# Editing a minibinder against a DUF2442 protein

The target is a DUF2442 domain-containing protein from Methylococcaceae, possibly just one domain of it. All structures and binding effects here come from computation rather than measurement.

Target sequence: MGYPYTERLRGYRQEVDFCLELGEGPTLRRVREDIAVLALTPEEQAELVDIDAGAVEFVVSLDDVAPYLLQDDPAQPLSHWWWHLGKIRAGTYPADLLPPHLRAVYTELPQAA

Starting binder: RAEKLKKKIARVLKKFEEHEAEFKELFSDEFDEFNEFVKKDDTSDEEAEFYFEKLKKLVELYRIYQFLNQ

Structure prediction before any mutation:
Amino acid sequence: MGYPYTERLRGYRQEVDFCLELGEGPTLRRVREDIAVLALTPEEQAELVDIDAGAVEFVVSLDDVAPYLLQDDPAQPLSHWWWHLGKIRAGTYPADLLPPHLRAVYTELPQAA
Amino acid sequence: RAEKLKKKIARVLKKFEEHEAEFKELFSDEFDEFNEFVKKDDTSDEEAEFYFEKLKKLVELYRIYQFLNQ
């Protein structure tokens, strides 16, 4: 039985692993925003790191990313990268605003799109 | 187009294999059909689109399955 944090991480992984591949992801950014304010255990933080890396990789490399995900929200802090996926896909997002583990993924991926 | 969709299907199937063995077992016939499709050499764009739409329905069923088994 998981606590509420585990259920939110499961939802986030579903958005990344399944919905992005299908050209969807309607709740991706909101779910990630809700997680950002949680105090995660080290195990939960490690899972978050893995899912985040997948999300950045998919946004950069997938042929079809849902257009609404690429419509950045300028009202959101730039450091909340999940609201700025258009910049990430275009390669214009400031890499130094990403955590180190995402920065490597973002800067080292092939420019497929 | 077809090869891109087959890669997407294969990646989703791999995620089910890694994390959702019970769901895979319940729908083993469907998973076998998808696995046979992604292994085919010559597929049309229409055939790949058909299986991609079937995959979307399977993922929707999976989300219902998870909701019911919380």

The 70-residue binder starts with its first and third helices against a target helix. Residues below are the binder's unless marked as the target's. Val12, Lys15, Phe16, Val59 and Tyr62 surround target Phe18, while Phe52, Lys56 and Val59 meet target Leu22. Salt bridges join Lys4 to target Asp63, Lys8 and Arg11 to target Glu21, Lys15 to target Asp17, and Arg63 to target Glu15.

Each candidate is made from, and compared with, the best design so far.

## Candidate 1

Problem: Predict the direction in which p.Glu49Lys with p.Gln66Ala shifts affinity.

Solution: Neither direction; affinity is likely about unchanged. Position 49 makes no lasting contact either way. Gln66 only grazes target Arg10 and Gln14, whereas Ala66 hydrogen-bonds to that arginine through its backbone. Lys15 leaves target Phe18, perhaps offsetting this. Neither edit is kept.

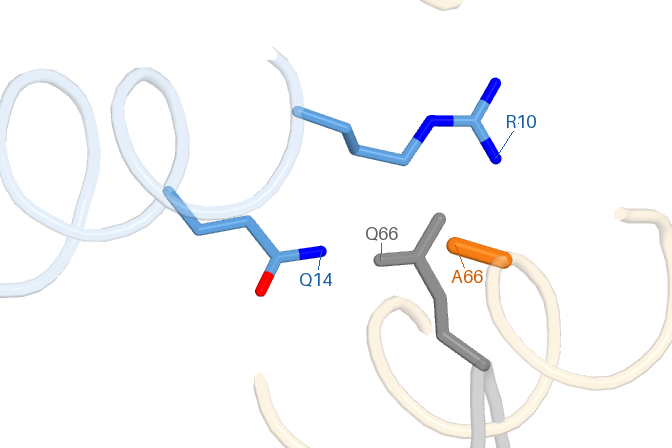
p.Gln66Ala beside target Arg10 and Gln14, with the old side chain gray, the new one orange and target residues blue. Each close-up shows one of several predicted models, with close polar atoms joined by dashes; some don't hold up in repeat predictions, and the text doesn't count them.

## Candidate 2

Problem: Would you expect p.Arg1Lys with p.Phe16Arg to loosen the binder's hold?

Solution: Yes, the predicted hold loosens, and no reliable pose emerges. Arg1 has no regular partner, but Phe16 rests against target Phe18, a nonpolar surface that probably suits a charge poorly. Both edits are dropped.

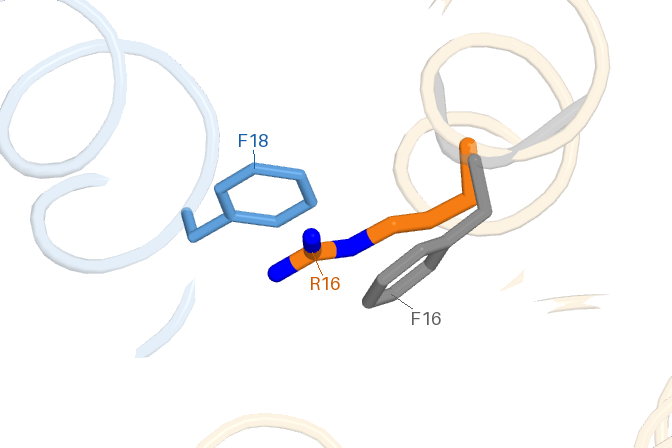
p.Phe16Arg near target Phe18, overlaid on the earlier pose.

## Candidate 3

Problem: Is it true that p.Arg11Pro with p.Phe16Trp would leave binding unaffected?

Solution: No, predicted binding drops, and the placement becomes uncertain. Proline cannot replace Arg11's salt bridge to target Glu21 and tends to break helices. Tryptophan may also crowd target Phe18. Neither is kept.

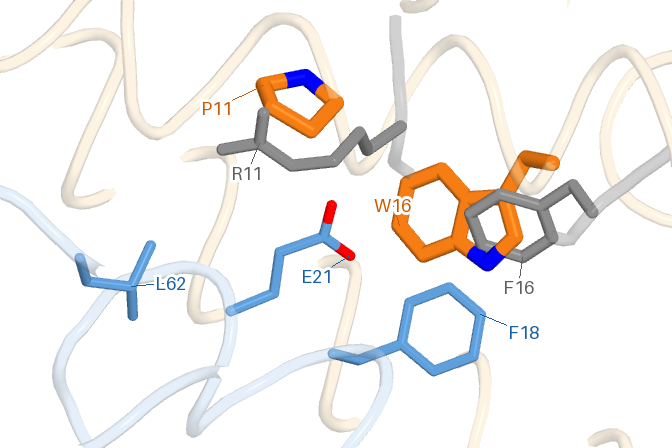
p.Arg11Pro and p.Phe16Trp with target Phe18, Glu21 and Leu62.

## Candidate 4

Problem: Is p.Lys4Leu with p.Arg11Asn an upgrade?

Solution: No, more of a predicted sidegrade. Leu4 gives up the salt bridge to target Asp63, and Asn11 trades the one to target Glu21 for a hydrogen bond. Lys8 now also leans on that glutamate. Both bridges seem dispensable here, but the edits are set aside.

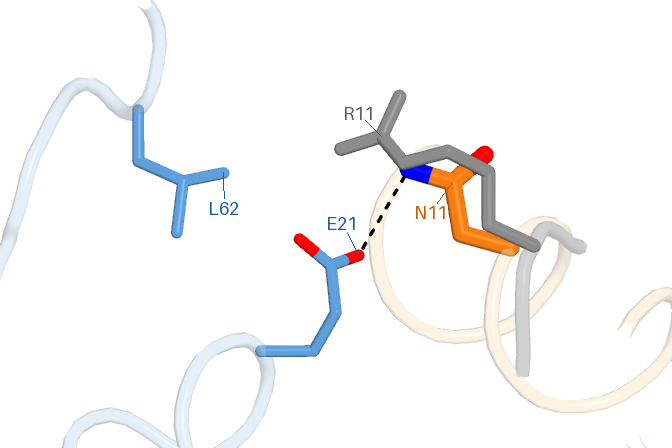
p.Arg11Asn with target Glu21 and Leu62.

## Candidate 5

Problem: Would you expect p.Lys14Ile, p.His19Tyr, p.Ser44Thr and p.Tyr62Ser to help the binder engage?

Solution: Yes, together they should help. His19 has no consistent contact, whereas Tyr19 touches target Tyr3, Tyr5, Arg13, Asp17 and Phe18, hydrogen-bonding to the aspartate. Neighboring Glu20 gains links to target Arg10 and Gln14. Ser62 loses the old ring's contacts with target Gln14 and Phe18, and positions 14 and 44 stay uninvolved. Tyr19 is the likeliest contributor, though it is not isolated. All four edits carry forward.

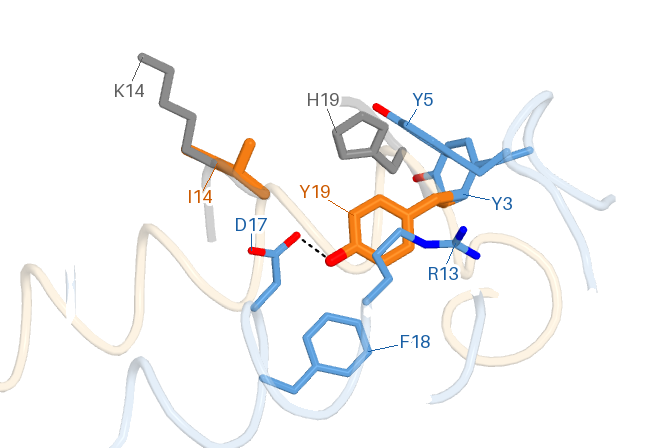
p.His19Tyr and p.Lys14Ile with target Tyr3, Tyr5, Arg13, Asp17 and Phe18.

## Candidate 6

Problem: How do p.Arg1Asp, p.Lys15Leu, p.Phe16Asp and p.Leu55Ile affect predicted binding?

Solution: Negatively, and strongly so, with no dependable pose. Aspartate replaces the ring beside target Phe18, where burying a charge is probably costly. The other edits alter Lys15 at target Asp17 and Phe18, Leu55 at target Leu22, and Arg1, which skims target Asp64. All are discarded.

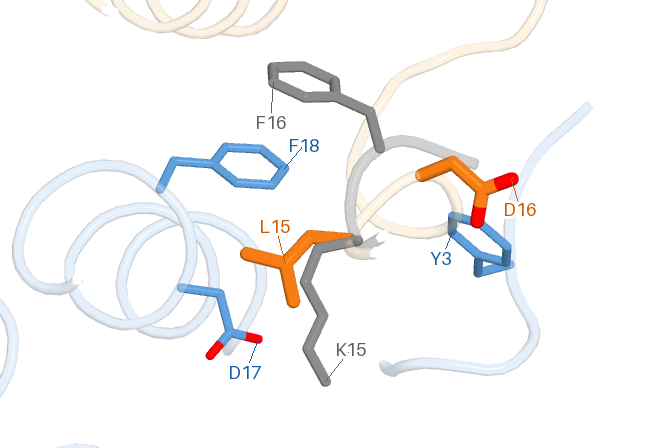
p.Lys15Leu and p.Phe16Asp near target Tyr3, Asp17 and Phe18, overlaid on the earlier pose.

## Candidate 7

Problem: Predict which way p.Lys15Tyr, p.Phe16Glu, p.Tyr19Leu and p.Arg63Lys shift affinity.

Solution: Downward; affinity likely drops sharply, and the pose is unresolved. Position 16 again brings charge toward target Phe18, with a bulky Tyr15 alongside. Leu19 cannot hydrogen-bond to target Asp17, and lysine may not reproduce Arg63's links to target Glu15 and Thr27. Any could matter, and none is kept.

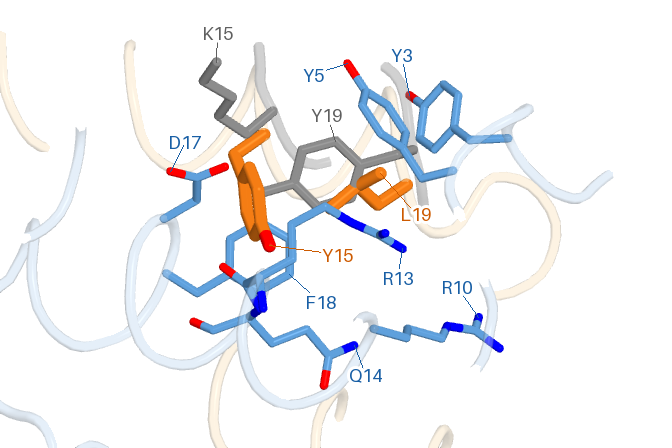
p.Lys15Tyr and p.Tyr19Leu near target Arg13, Gln14, Asp17 and Phe18, overlaid on the earlier pose.

## Candidate 8

Problem: Would you expect p.Glu20Met with p.Ala21Ser to loosen the hold?

Solution: Yes, the modelled hold loosens greatly, leaving no trustworthy pose. Glu20, in a loop, forms a salt bridge with target Arg10 and a hydrogen bond with target Gln14, roles that methionine suits poorly. Ala21 has no target partner, though serine might unsettle the second helix. Both are dropped.

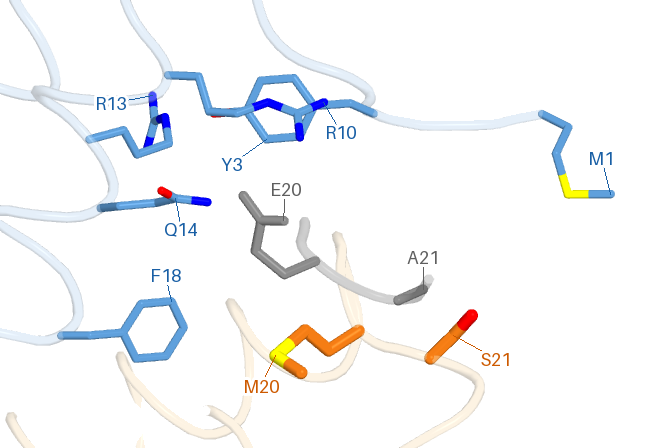
p.Glu20Met and p.Ala21Ser near target Arg10, Gln14 and Phe18.

## Candidate 9

Problem: Is it true that p.Lys15Met with p.Phe16Leu would leave binding unaffected?

Solution: No, predicted binding rises. Met15 still lies against target Asp17 and Phe18, and Leu16 against that same ring, but the binder shifts. Tyr19 exchanges target Tyr5 and Arg13 for target Gln14, Val59 regains target Leu22, and Arg63 reaches target Phe18, while Glu20's salt bridge goes. Flexible nonpolar side chains may seat the ring better. Both edits carry forward.

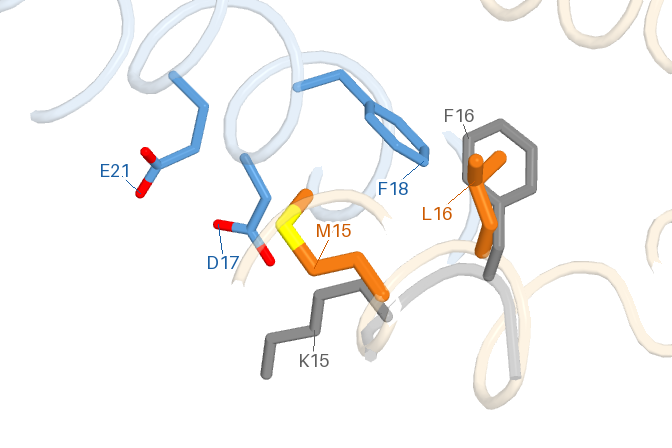
p.Lys15Met and p.Phe16Leu with target Asp17, Phe18 and Glu21, the old binder overlaid on the new pose.

## Candidate 10

Problem: Is the set p.Arg11Tyr, p.Tyr19Gly, p.Phe52Tyr and p.Glu60Trp an upgrade?

Solution: No, a large predicted downgrade, without a credible pose. Glycine removes Tyr19's side chain from target Gln14, Asp17 and Phe18, plausibly the main loss. Arg11's bridge to target Glu21 also goes, while Tyr52 adds a hydroxyl near target Leu22 and Trp60 adds bulk near target Pro26. None is kept.

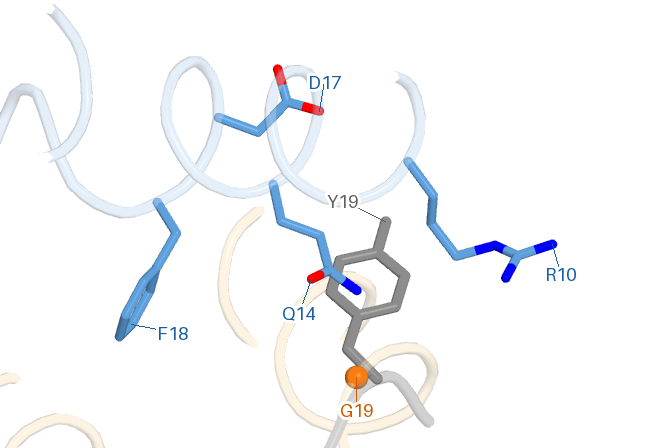
p.Tyr19Gly with target Arg10, Gln14, Asp17 and Phe18.

## Candidate 11

Problem: Would you expect p.Glu20Ser with p.Gln66Ala to help engagement?

Solution: No, they should hinder it. Neither position holds the target before or after, so the effect may be indirect. Val12 leaves target Leu22 and Phe67 leaves target Thr27 and Arg30, although Lys8 gains a bridge to target Glu21. Both edits are dropped.

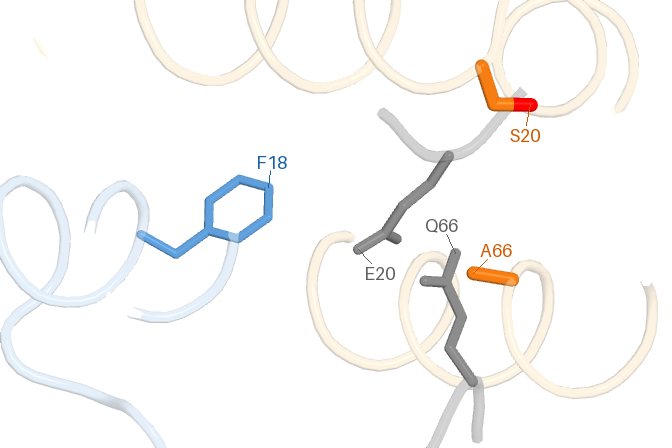
p.Glu20Ser and p.Gln66Ala, with target Phe18.

## Candidate 12

Problem: What is the predicted effect of p.Lys4Gln with p.Ile9Val on binding?

Solution: Neutral. In this pose, neither first-helix position has a lasting target contact, with the old side chain or the new. The best design so far stands.

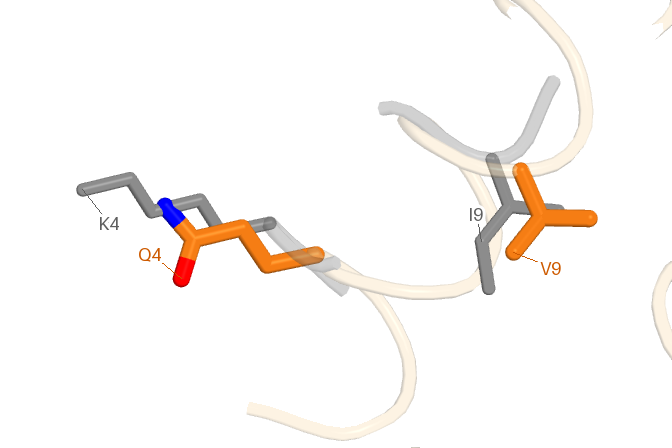
p.Lys4Gln and p.Ile9Val, with no target residue close enough to draw.

## Candidate 13

Problem: Predict the direction in which p.Lys7Gly with p.Gln66Ala shifts affinity.

Solution: Upward; affinity likely rises. Neither site contacts the target steadily, before or after, but salt bridges appear from Arg1 to target Asp64 and from Lys8 to target Glu21. The first helix may settle differently, though the contacts do not show why. Both edits carry forward.

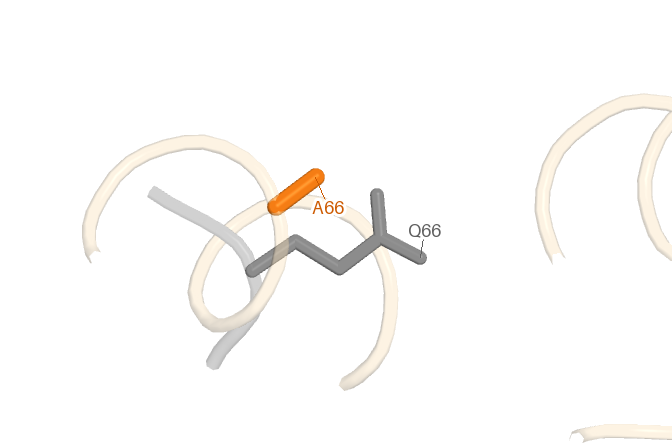
p.Gln66Ala, with no target residue close enough to draw.

## Candidate 14

Problem: Would you expect p.Glu3Gln with p.Ser62Tyr to loosen the hold?

Solution: Yes, it loosens in the prediction. Neither site has a firm partner, even with the tyrosine restored. Arg63 loses target Gly11 and Gln14, and Glu60 approaches target Glu24, where like charges may repel. Neither edit is kept.

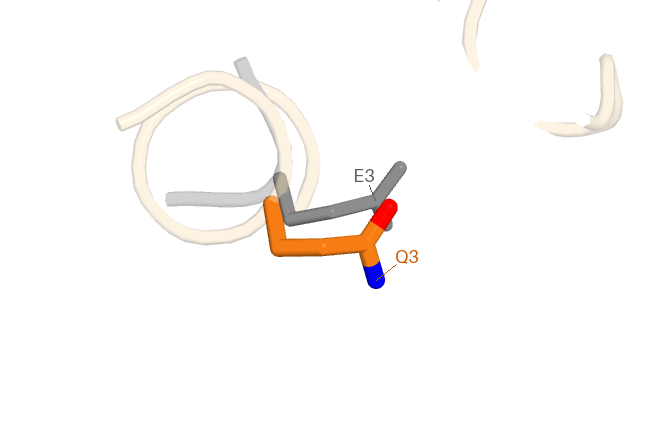
p.Glu3Gln, with no target residue close enough to draw.

## Candidate 15

Problem: Is it true that p.Lys4Gln with p.Ser62Tyr would leave binding unaffected?

Solution: No, predicted binding rises. Gln4 gives up only a glancing contact with target Asp63. This time Tyr62 lies against target Phe18 and Gln14, hydrogen-bonding to the latter. Glu20 regains target Arg10 and Leu55 meets target Leu22, while Val12 leaves target Phe18 and Leu22. Given the previous candidate, the tyrosine's value seems to depend on context. Both edits carry forward.

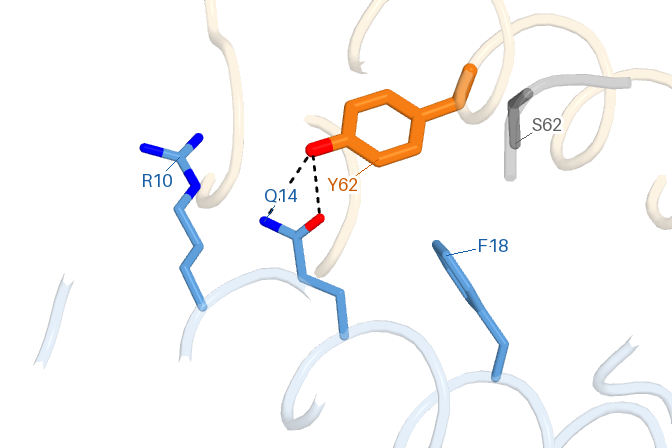
p.Ser62Tyr with target Arg10, Gln14 and Phe18.

## Candidate 16

Problem: Is the set p.Lys8Ala, p.Tyr19Phe, p.Leu55Phe and p.Arg63Lys an upgrade?

Solution: No, a steep predicted downgrade, with no settled pose. Ala8 cannot bridge to target Glu21, and Phe19 lacks the hydroxyl for target Asp17. Phe55 may crowd target Leu22, and Lys63 may fit target Glu15 and Pro26 less well than arginine. The causes cannot be separated, and all are discarded.

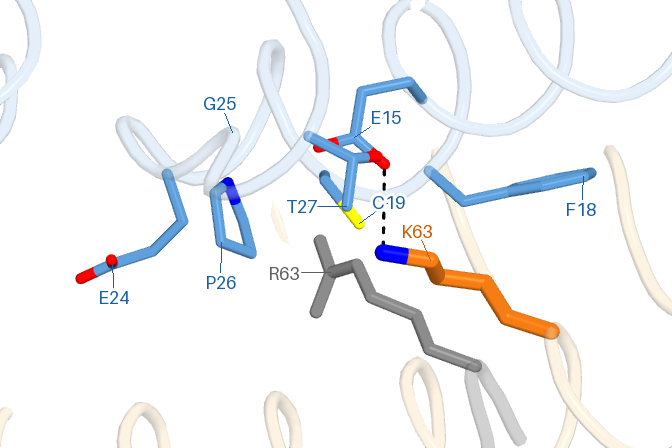
p.Arg63Lys near target Glu15, Phe18, Pro26 and Thr27.

## Candidate 17

Problem: Would you expect p.Glu3Gln with p.Glu49Lys to help engagement?

Solution: No, they should hinder it. Both sites lack regular target contacts before and after, so the contacts leave this unexplained. Both edits are dropped.

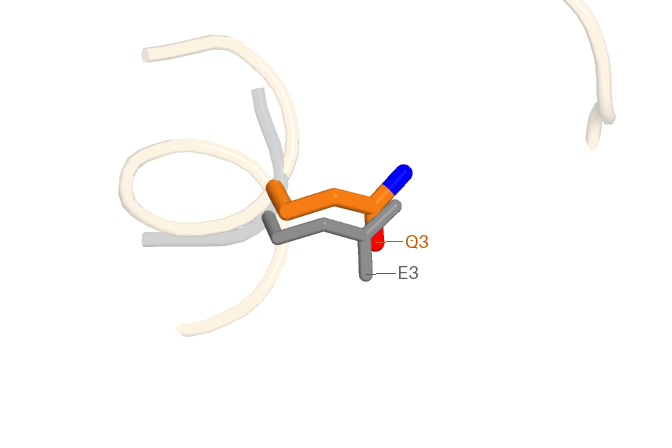
p.Glu3Gln, with no target residue near enough to show.

## Candidate 18

Problem: How do p.Met15Asn, p.Leu55Gln, p.Tyr62Thr and p.Arg63Asn affect predicted binding?

Solution: Negatively, by a wide margin, and the binder cannot be placed reliably. Polar side chains replace Met15 and Tyr62 around target Phe18 and Leu55 at target Leu22, probably covering these nonpolar residues poorly. Asn63 also lacks the charge to pair with target Glu15. None is kept.

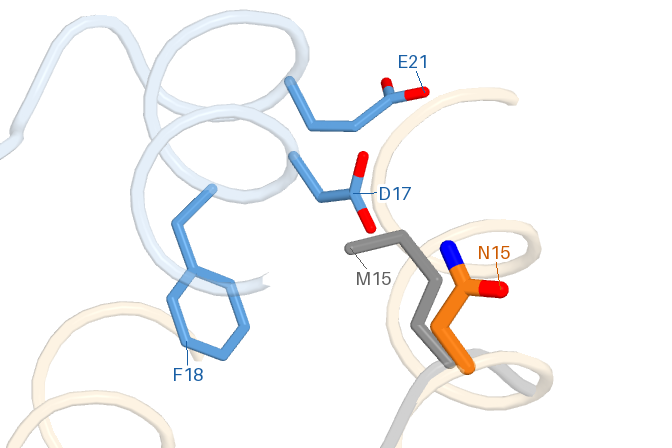
p.Met15Asn near target Asp17, Phe18 and Glu21, overlaid on the earlier pose.

## Candidate 19

Problem: Predict the direction in which p.Arg1Ser with p.Tyr51His shifts affinity.

Solution: Downward; affinity likely falls a long way. Neither site grips the target in either design, yet Lys8 loses its bridge to target Glu21, and Tyr19 and Glu20 lose target Arg10. Val12 regains target Phe18 and Leu22, while Glu60 nears like-charged target Glu24. Tyr51 might support the fold, but the cause is unclear. Both edits are dropped.

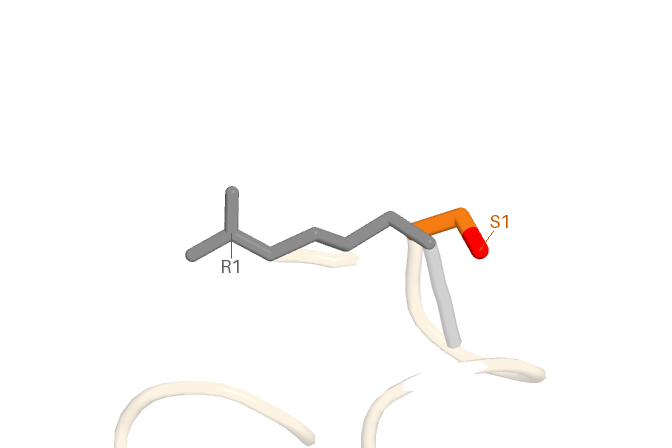
p.Arg1Ser, with no target residue close enough to draw.

## The final design

Candidate 15 is the overall best, with a confidently modelled interface and far better predicted binding than the start. It carries p.Lys4Gln, p.Lys7Gly, p.Lys14Ile, p.Lys15Met, p.Phe16Leu, p.His19Tyr, p.Ser44Thr and p.Gln66Ala, with Tyr62 restored.

Final sequence: RAEQLKGKIARVLIMLEEYEAEFKELFSDEFDEFNEFVKKDDTTDEEAEFYFEKLKKLVELYRIYAFLNQ

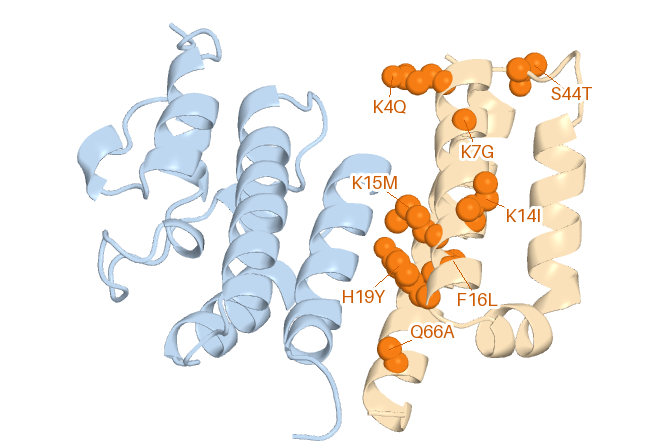
The final complex, with the target pale blue, the binder pale orange and side chains that differ from the start as orange spheres.

## What this target wants

The predictions favor nonpolar cover for target Phe18 and Leu22. Flexible Met15 and Leu16 meet the ring, Phe52 and Leu55 meet the leucine, and Val59 spans both. Tyrosines at 19 and, in the right context, 62 add ring contact while hydrogen-bonding to target Asp17 and Gln14, respectively.

Around this patch, the favored design pairs opposite charges: Lys8 and Arg11 with target Glu21, Lys56 with target Glu24, Arg63 with target Glu15, and Glu20 with target Arg10. Asparagine appears tolerable at 11.

The predictions argue against charge or extra bulk at 16, proline at 11, replacing Tyr19 or Glu20, and making the nonpolar patch polar. These cautions are inferences from grouped edits, and even positions without target contacts, such as 3 and 51, deserve care.